Antibody Fv variants against integrase

The target is integrase, possibly a single domain of it: MASYRKRSNGWEYRINYYDSTGKRKPKTKGGFRTKSEAIKAAAEMELKLQDNVNVDEDITLYDYFKQWCEVYKKPTVSKITYKAYINSQRKIELFFGDKKLKSITATEYQRVLNSYAKTHAQDTVERFNVHVKTKIYKI

The starting Fv, with VH and VL each numbered sequentially: VH: EVQLVQSGAEVKKPGESLKISCKGSGYSFTSDGFGWVRQMPGKGLEWMGFINLNTGVKNYAPSFQGQVTISADKSISTAYLQWSSLKASDTAMYYCARLYIDGPKLGRWSWGQGTLVTVSS VL: DIQMTQSPSSLSASVGDRVTITCRASQSIRFRLAWYQQKPGKAPKLLIYAADILESGVPSRFSGSGSGTDFTLTISSLQPEDFATYYCQQYRSSPITFGQGTKVEIK

Predicted starting complex, target first:
């Protein structure tokens, strides 16, 4: 959640986010002429920081996906549904190991998706694919 | 199917040299290595190290660094474990294992039958 | 180095019993845990890898669970041929390390 403060040189926003290691870090930017401009800029930065994996290019696919699950899925889905995400974490660890997010090719990712789809429900594979493919390949 | 056949049991005296072998079959060398595991009488399993068959790079567990030599001959699918001077404390069963370097089979090892090495004066 | 601690060190059970063996890693190994069965004079036999994947030819009464630091091997209905020592093994980081073993004796 962003906060706002009026400084001598204009408005400043502050956003707390989690880095690739799970540590909570602040992001601040000031110099906005109006509070409305700071709010708009903060909203844009919050969307970018939801993809904080892209800010840290050295994160593994596993750590990225686990962090994404914990932040966005664990608090919003049932315990039964969350088990499917844990199983996806197992599959990512199994197929990708310590591979960095930035080093995974489109072909390699698609090969793993095809293997995963053979043994899992299509909706689970589609949810995983939509989030991860967009972030990996910037479609 | 991976099959690993180790050389026969050895009875040695302290100070003697020894080289034991592990021959693999039914497997491609493109993405795997050979590891060695020691089991002292009545004790658990201890990792000694491995060799990458593609690169020849060796990795030893710290307690075995400088104590043994791990090597391989890729042309005959064979890994070796070698001592220049045996000690009585080297008495143990020695297993080889064929392992993957990465990928979904990373923890899916295949084991040889073991080579018993007895070192006594 | 990652230390692997098994519990219990030994146990006695009857045929048909449910047997549970636990393994704790000193730091997270994600899912990189294998379970082995070893009978006297024999090489270790792989039962489970990646915490819960059953090796081909291993009876379905064997199962694994866990992630991170806490792992469990379960034998749902103990059989006479399950008399053995069981080891867990992490393969997350070098050096590879094993638990101290759990000896399962049939009453």
């Amino acid at each position: 959640m962003a906060s706002y403060r009026k400084r001598s040189n204009g408005w400043e926003y502050r956003i707390n986010y989690y880095d690739s290691t799970g540590k909570r870090k602040p992001k601040t930017k000031g110099g906005f002429r109006t509070k409305s401009e700071a709010i708009k800029a903060a909203a844009e930065m919050e969307l970018k920081l939801q993809d904080n994996v892209n800010v840290d290019e050295d994160i593994t696919l596993y750590d990225y996906f686990k962090q994404w699950c914990e932040v966005y899925k664990k608090p919003t889905v049932s315990k039964i549904t969350y088990k499917a995400y844990i199983n996806s974490q197992r599959k990512i660890e199994l197929f990708f190991g310590d591979k960095k997010l930035k080093s995974i090719t489109a072909t390699e990712y698609q090969r793993v998706l095809n293997s995963y789809a053979k043994t899992h429900a299509q909706d689970t594979v589609e949810r995983f694919n939509v989030h991860v493919k967009t972030k990996i390949y910037k479609i | 199917e991976v099959q690993l056949v180790q050389s026969g049991a050895e009875v040695k005296k302290p100070g003697e040299s020894l080289k034991i072998s592990c021959k693999g079959s039914g497997y491609s060398f493109t993405s795997d290595g050979f590891g060695w595991v020691r089991q002292m009488p009545g004790k658990g399993l201890e990792w000694m190290g491995f060799i990458n068959l593609n690169t020849g790079v060796k990795n030893y567990a710290p307690s075995f660094q400088g104590q043994v030599t791990i090597s391989a001959d890729k042309s005959i699918s064979t890994a070796y474990l070698q001592w220049s001077s045996l000690k009585a404390s080297d008495t143990a069963m020695y297993y080889c294992a064929r392992l993957y370097i990465d990928g979904p089979k990373l923890g899916r090892w295949s084991w040889g039958q073991g080579t018993l090495v007895t070192v006594s004066s | 180095d990652i230390q692997m601690t098994q519990s219990p060190s030994s146990l006695s059970a009857s045929v048909g019993d449910r047997v549970t063996i636990t393994c704790r890693a000193s730091q997270s190994i994600r899912f990189r845990l294998a379970w082995y069965q070893q009978k006297p004079g024999k090489a270790p036999k792989l039962l489970i890898y990646a915490a819960d994947i059953l090796e081909s030819g291993v009876p379905s009464r064997f199962s694994g669970s866990g992630s991170g630091t806490d792992f469990t091997l379960t034998i749902s209905s103990l059989q006479p041929e399950d008399f053995a020592t069981y080891y867990c093994q992490q393969y997350r980081s070098s050096p590879i390390t094993f638990g101290q073993g759990t000896k399962v004796e049939i009453k």

Nothing here is tested in the laboratory; all structures and effects on binding are computed predictions.

1. Problem: Is the VL R92D variant predicted to bind better than the starting design? Solution: No, it is predicted to be far worse. VL Arg92, in CDR-L3, forms a salt bridge with the target's Asp98, and the variant cannot be placed reliably on the target. Aspartate reverses the charge, probably turning an attraction into a repulsion. The starting design stays.

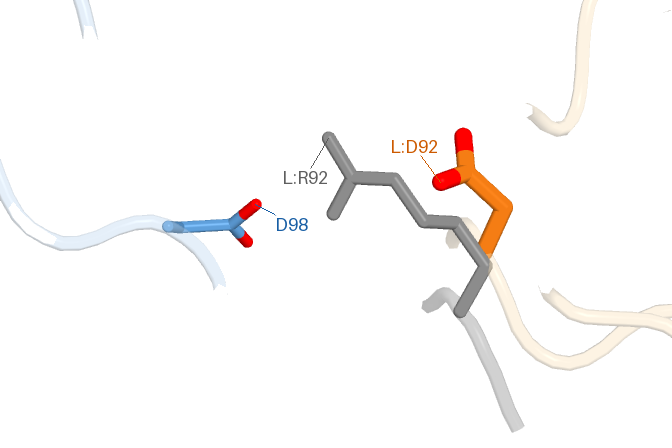
VL R92D beside the target's Asp98, with the old side chain gray, the new one orange and target residues blue. In every panel, a dashed line is a polar contact in that particular model; the text follows the consensus of the predictions, so the two can differ.

2. Problem: Should VH P104M with VL F31T worry or encourage me? Solution: Worry, since predicted binding is much poorer. VH Pro104, in CDR-H3, rests against the target's Leu94 and Phe95, while VL Phe31, in CDR-L1, lies against its Tyr62, Gln89, Arg90 and Glu93. No dependable binding arrangement emerges for the variant. Methionine loosens the loop and threonine covers less surface than phenylalanine, so either could be responsible. Neither is kept.

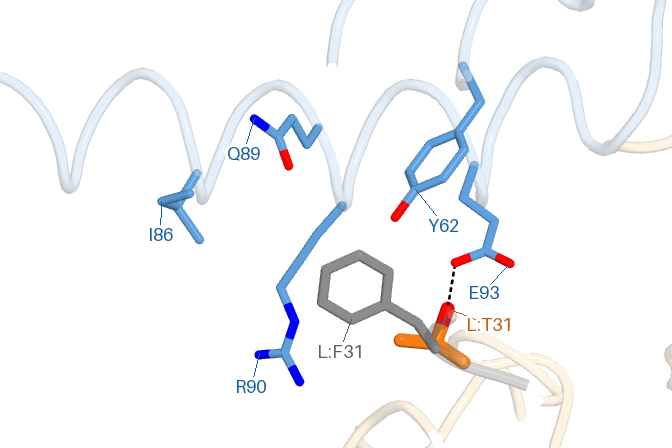
VL F31T with the target's Tyr62, Ile86, Gln89, Arg90 and Glu93.

3. Problem: Briefly, what does VH P104A alone do to binding? Solution: It is predicted to impair it. The proline's contacts with the target's Leu94 and Phe95 give way to an uncertain placement. Alanine offers less nonpolar surface and less backbone restraint, suggesting that the ring supplies fit, stiffness or both. VH Pro104 stays.

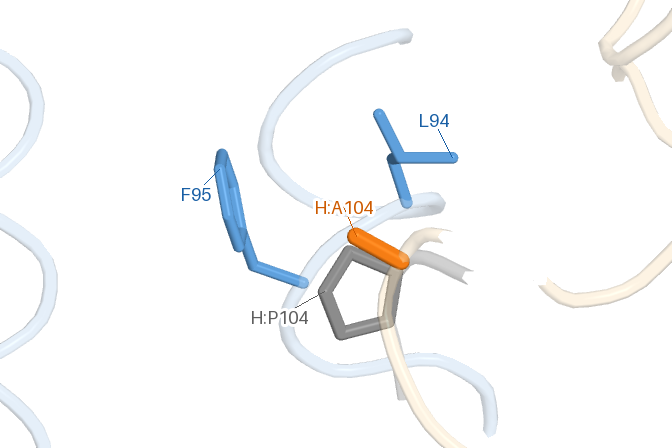
VH P104A with the target's Leu94 and Phe95.

4. Problem: Does VH G103P with VL I53D help, hurt or make no difference? Solution: It helps predicted binding. In CDR-H3, VH Gly103 only grazes the target's Leu94, whereas proline meets its Phe96 and Gly97. In CDR-L2, VL Ile53 touches the target's Leu94, whereas aspartate forms salt bridges with its Arg90 and Lys91. VL Tyr49 now covers that leucine. VL Phe31 gains the target's Ile86 and trades packing against its Glu93 for a backbone hydrogen bond, while VH Pro104 loses its contacts. A stiffer loop and complementary charge may both contribute. The pair becomes the best design so far.

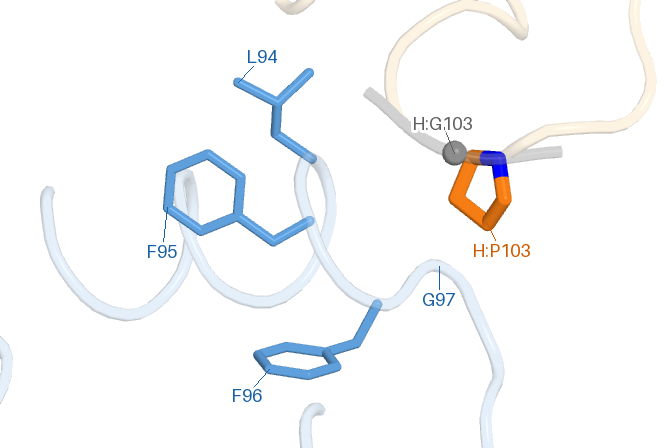
VH G103P with the target's Leu94, Phe95, Phe96 and Gly97.

5. Problem: Assume VL R32S and VL Y49N are introduced. Does predicted binding rise, drop or stay level? Solution: It drops sharply. VL Arg32, in CDR-L1, pairs with the target's Glu93 and Asp98, and the framework residue VL Tyr49 leans on its Leu94. The variant has no trustworthy placement. Short polar side chains probably sacrifice both charge pairing and nonpolar cover, though their effects are not separated here. Both are discarded.

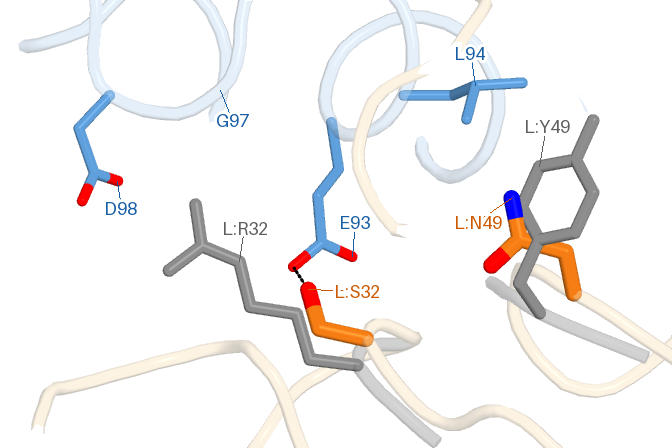
VL R32S and Y49N with the target's Glu93, Leu94, Gly97 and Asp98.

6. Problem: Is the VL D52A variant predicted to be the better binder? Solution: Yes, by a wide margin. VL Asp52, in CDR-L2, touches the target's Arg90 and forms a salt bridge with it. Alanine keeps the touch without the charge, and VL Ala50 gains a backbone hydrogen bond to the same arginine. With VL Asp53 already supplying an acidic partner, a small neutral neighbor may let the loop settle more favorably, outweighing the lost salt bridge. This is now the best design so far.

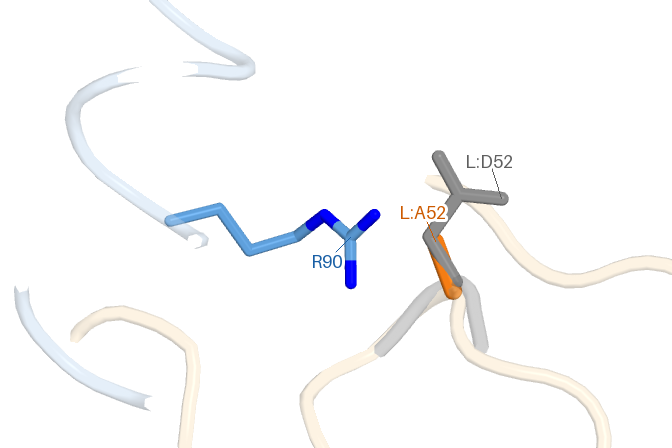
VL D52A at the target's Arg90, with the old binder laid onto the new pose.

7. Problem: Should I be uneasy or hopeful about VH P103Q with VL R30V? Solution: Uneasy, as binding is predicted to worsen greatly. VH Gln103 exchanges the proline's contacts with the target's Phe96 and Gly97 for a touch on its Leu94 and a hydrogen bond to its Glu93. VL Val30, in CDR-L1, still meets the target's Tyr62 and Glu93 but lacks the arginine's salt bridges to its Glu93 and Asp98. The binder shifts, and VL Phe31 loses its backbone hydrogen bond. Lost charge and lost rigidity are both plausible causes. Neither substitution is kept.

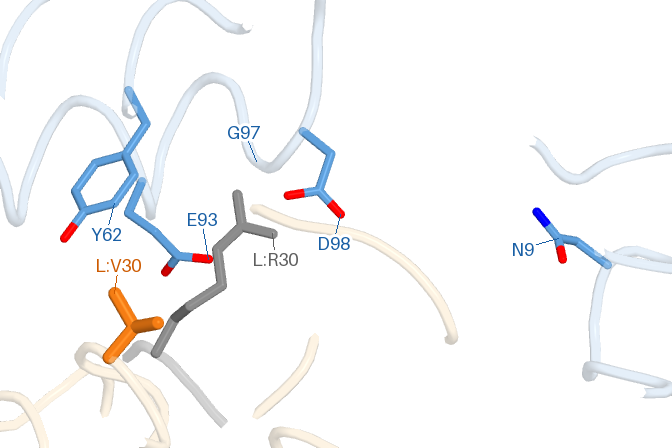
VL R30V with the target's Asn9, Tyr62, Glu93, Gly97 and Asp98.

8. Problem: In short, how do VL R32S and VL A50V affect binding? Solution: Little change is predicted. VL Ser32 replaces the arginine's packing and salt bridge at the target's Glu93 with a hydrogen bond. VL Val50, in CDR-L2, retains the backbone hydrogen bond to the target's Arg90 and also reaches its Leu94. As the binder shifts, VH Pro103 leaves the target's Gly97, both CDR-H3 prolines meet its Phe95, and VL Arg92 pairs with its Asp98 again. Gains may offset losses. The best design so far is unchanged.

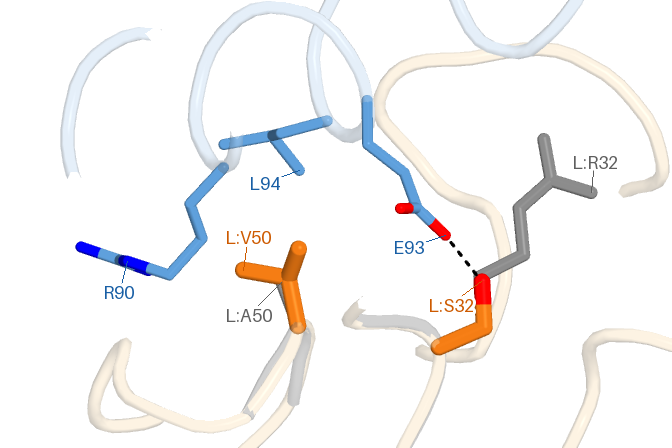
VL A50V and R32S with the target's Arg90, Glu93 and Leu94, the old binder laid onto the new pose.

9. Problem: Would you rate VH F50Y with VL Q27N as helpful, harmful or neutral? Solution: About neutral in the prediction. Neither VH position 50, in CDR-H2, nor VL position 27, in CDR-L1, touches the target consistently before or after. These conservative changes probably leave the interface undisturbed, and they are not carried forward.

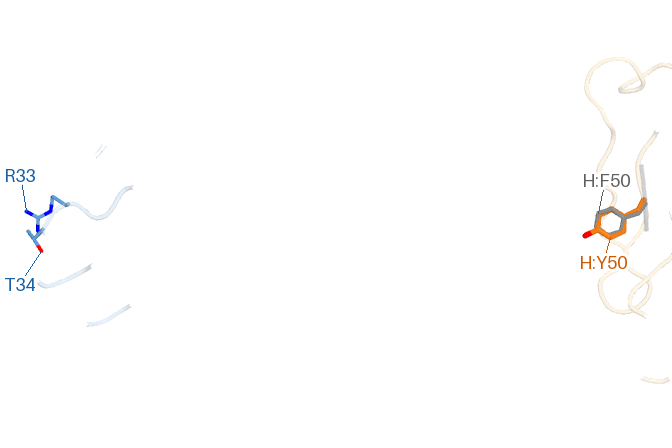
VH F50Y with the target's Arg33 and Thr34.

10. Problem: Suppose VL F31Y and VL D53I are made. Which way, if any, does predicted binding move? Solution: Steeply down. VL Phe31 fits against the target's Tyr62, Ile86, Gln89 and Arg90, and VL Asp53 pairs with its Arg90 and Lys91. The variant's position on the target is unresolved. Tyrosine's hydroxyl may crowd the ring's site, and isoleucine cannot form salt bridges, but the blame cannot be divided. Both are dropped.

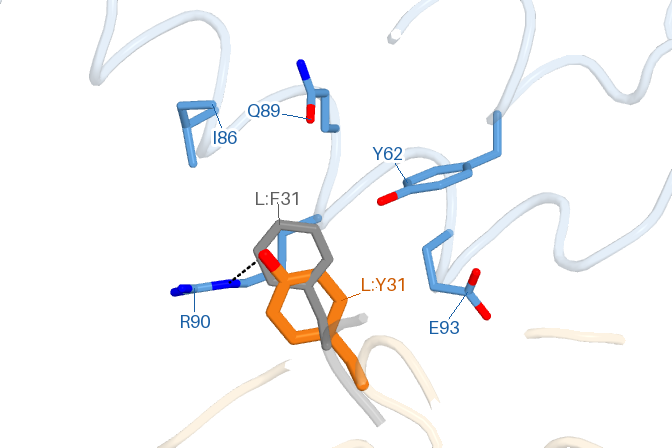
VL F31Y with the target's Tyr62, Ile86, Gln89, Arg90 and Glu93.

11. Problem: Is the variant with VL A50K and VL R92Y predicted to bind better? Solution: No, far worse. VL Ala50 makes a backbone hydrogen bond to the target's Arg90, while VL Arg92 has no lasting contact in the best design so far. No reliable complex is obtained for the variant. Lysine may be repelled by the target's Arg90 and Lys91, although the tyrosine could also matter. Neither is retained.

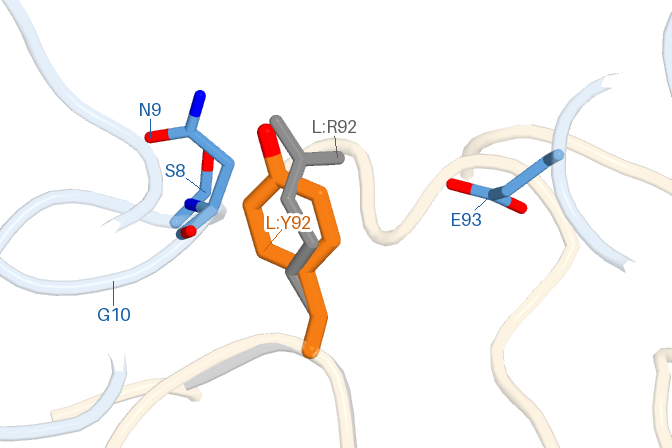
VL R92Y with the target's Ser8, Asn9, Gly10 and Glu93, the variant laid onto the earlier design's pose.

12. Problem: Is VL F31H with VL R92N cause for concern or for optimism? Solution: Concern, because predicted binding falls a long way. VL His31 keeps the target's Tyr62 and Arg90 and the backbone hydrogen bond to its Glu93, against which it now also rests, but loses its Ile86 and Gln89. A smaller, more polar ring probably fills this site less well. VL position 92 has no persistent contact either way, yet losing its charge may count too. The pair is set aside.

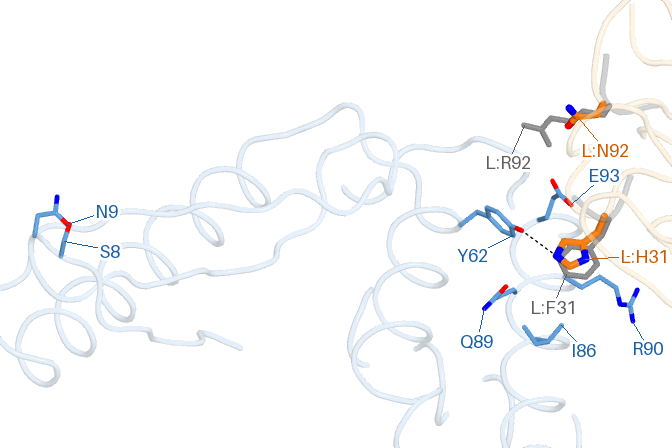
VL F31H and R92N with the target's Ser8, Asn9, Tyr62, Ile86, Gln89, Arg90 and Glu93.

13. Problem: Briefly, what do VL A50V and VL S94T do to binding? Solution: They are predicted to improve it. VL Val50 preserves the backbone hydrogen bond to the target's Arg90 and adds contact with its Glu93 and Leu94. VL Phe31 again rests against the target's Glu93, and VH Pro103 trades its Gly97 contact for the target's Phe95. VL position 94, in CDR-L3, makes no regular contact as serine or threonine. Valine's extra nonpolar bulk is the likelier explanation, though it is never tested alone. Both join the best design so far.

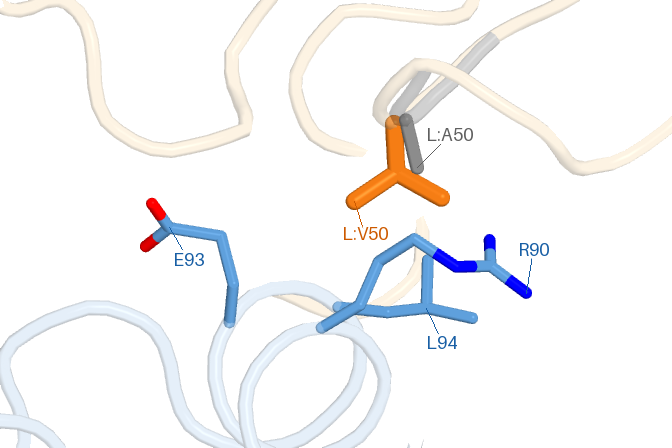
VL A50V with the target's Arg90, Glu93 and Leu94.

14. Problem: Does VL Y49D with VL A52L help, hurt or leave things level? Solution: It hurts predicted binding badly. VL Asp49 loses the tyrosine's contact with the target's Leu94, while VL Leu52, like alanine, touches its Arg90. VL Arg30 switches a salt bridge from the target's Glu93 to its Asp63. VL Arg32 gains a hydrogen bond to the target's Glu93 backbone, but VL Phe31 stops packing against that residue, and VH Pro103 leaves the target's Phe96. Lost nonpolar cover or added bulk could explain the decline. Both are discarded.

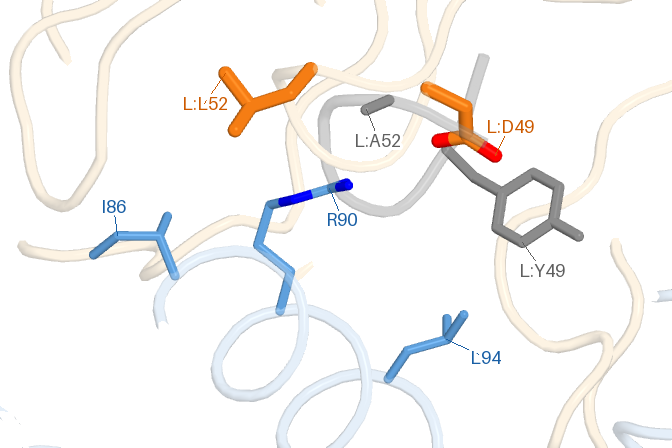
VL A52L and Y49D with the target's Ile86, Arg90 and Leu94.

The best design overall is variant 13, carrying VH G103P and VL A50V, D52A, I53D and S94T. Its interface is modelled with confidence, and it is predicted to bind far better than the start.

Its sequence is: VH: EVQLVQSGAEVKKPGESLKISCKGSGYSFTSDGFGWVRQMPGKGLEWMGFINLNTGVKNYAPSFQGQVTISADKSISTAYLQWSSLKASDTAMYYCARLYIDPPKLGRWSWGQGTLVTVSS VL: DIQMTQSPSSLSASVGDRVTITCRASQSIRFRLAWYQQKPGKAPKLLIYVAADLESGVPSRFSGSGSGTDFTLTISSLQPEDFATYYCQQYRSTPITFGQGTKVEIK

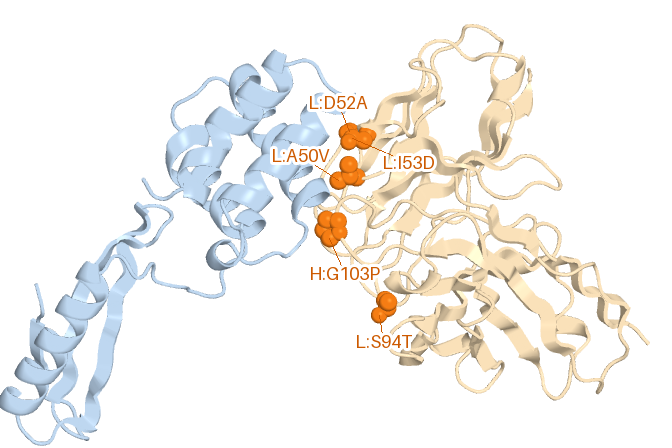
The final complex, with the target pale blue, the binder pale orange and side chains that differ from the start as orange spheres.

The predictions favor a binder that matches the charged and nonpolar patches along the target's helix from Ile86 to Phe96. The target's Glu93 and nearby loop residue Asp98 suit arginines at VL 30 and 32, although serine at VL 32 is tolerated alongside VL Val50. The target's Arg90 and Lys91 suit aspartate at VL 53, with small, neutral alanine at VL 52. Phenylalanine at VL 31 spans the target's Tyr62, Ile86, Gln89, Arg90 and Glu93. VL Tyr49, VL Val50 and the prolines at VH 103 and 104 cover the target's Leu94, Phe95 and Phe96.

The predictions argue against aspartate at VL 52 or 92 and alanine at VH 104. Less certainly, because the evidence comes from paired substitutions, they discourage replacing VL Arg30, Phe31, Tyr49, Asp53 or VH Pro103, placing lysine at VL 50, or putting a bulky side chain at VL 52.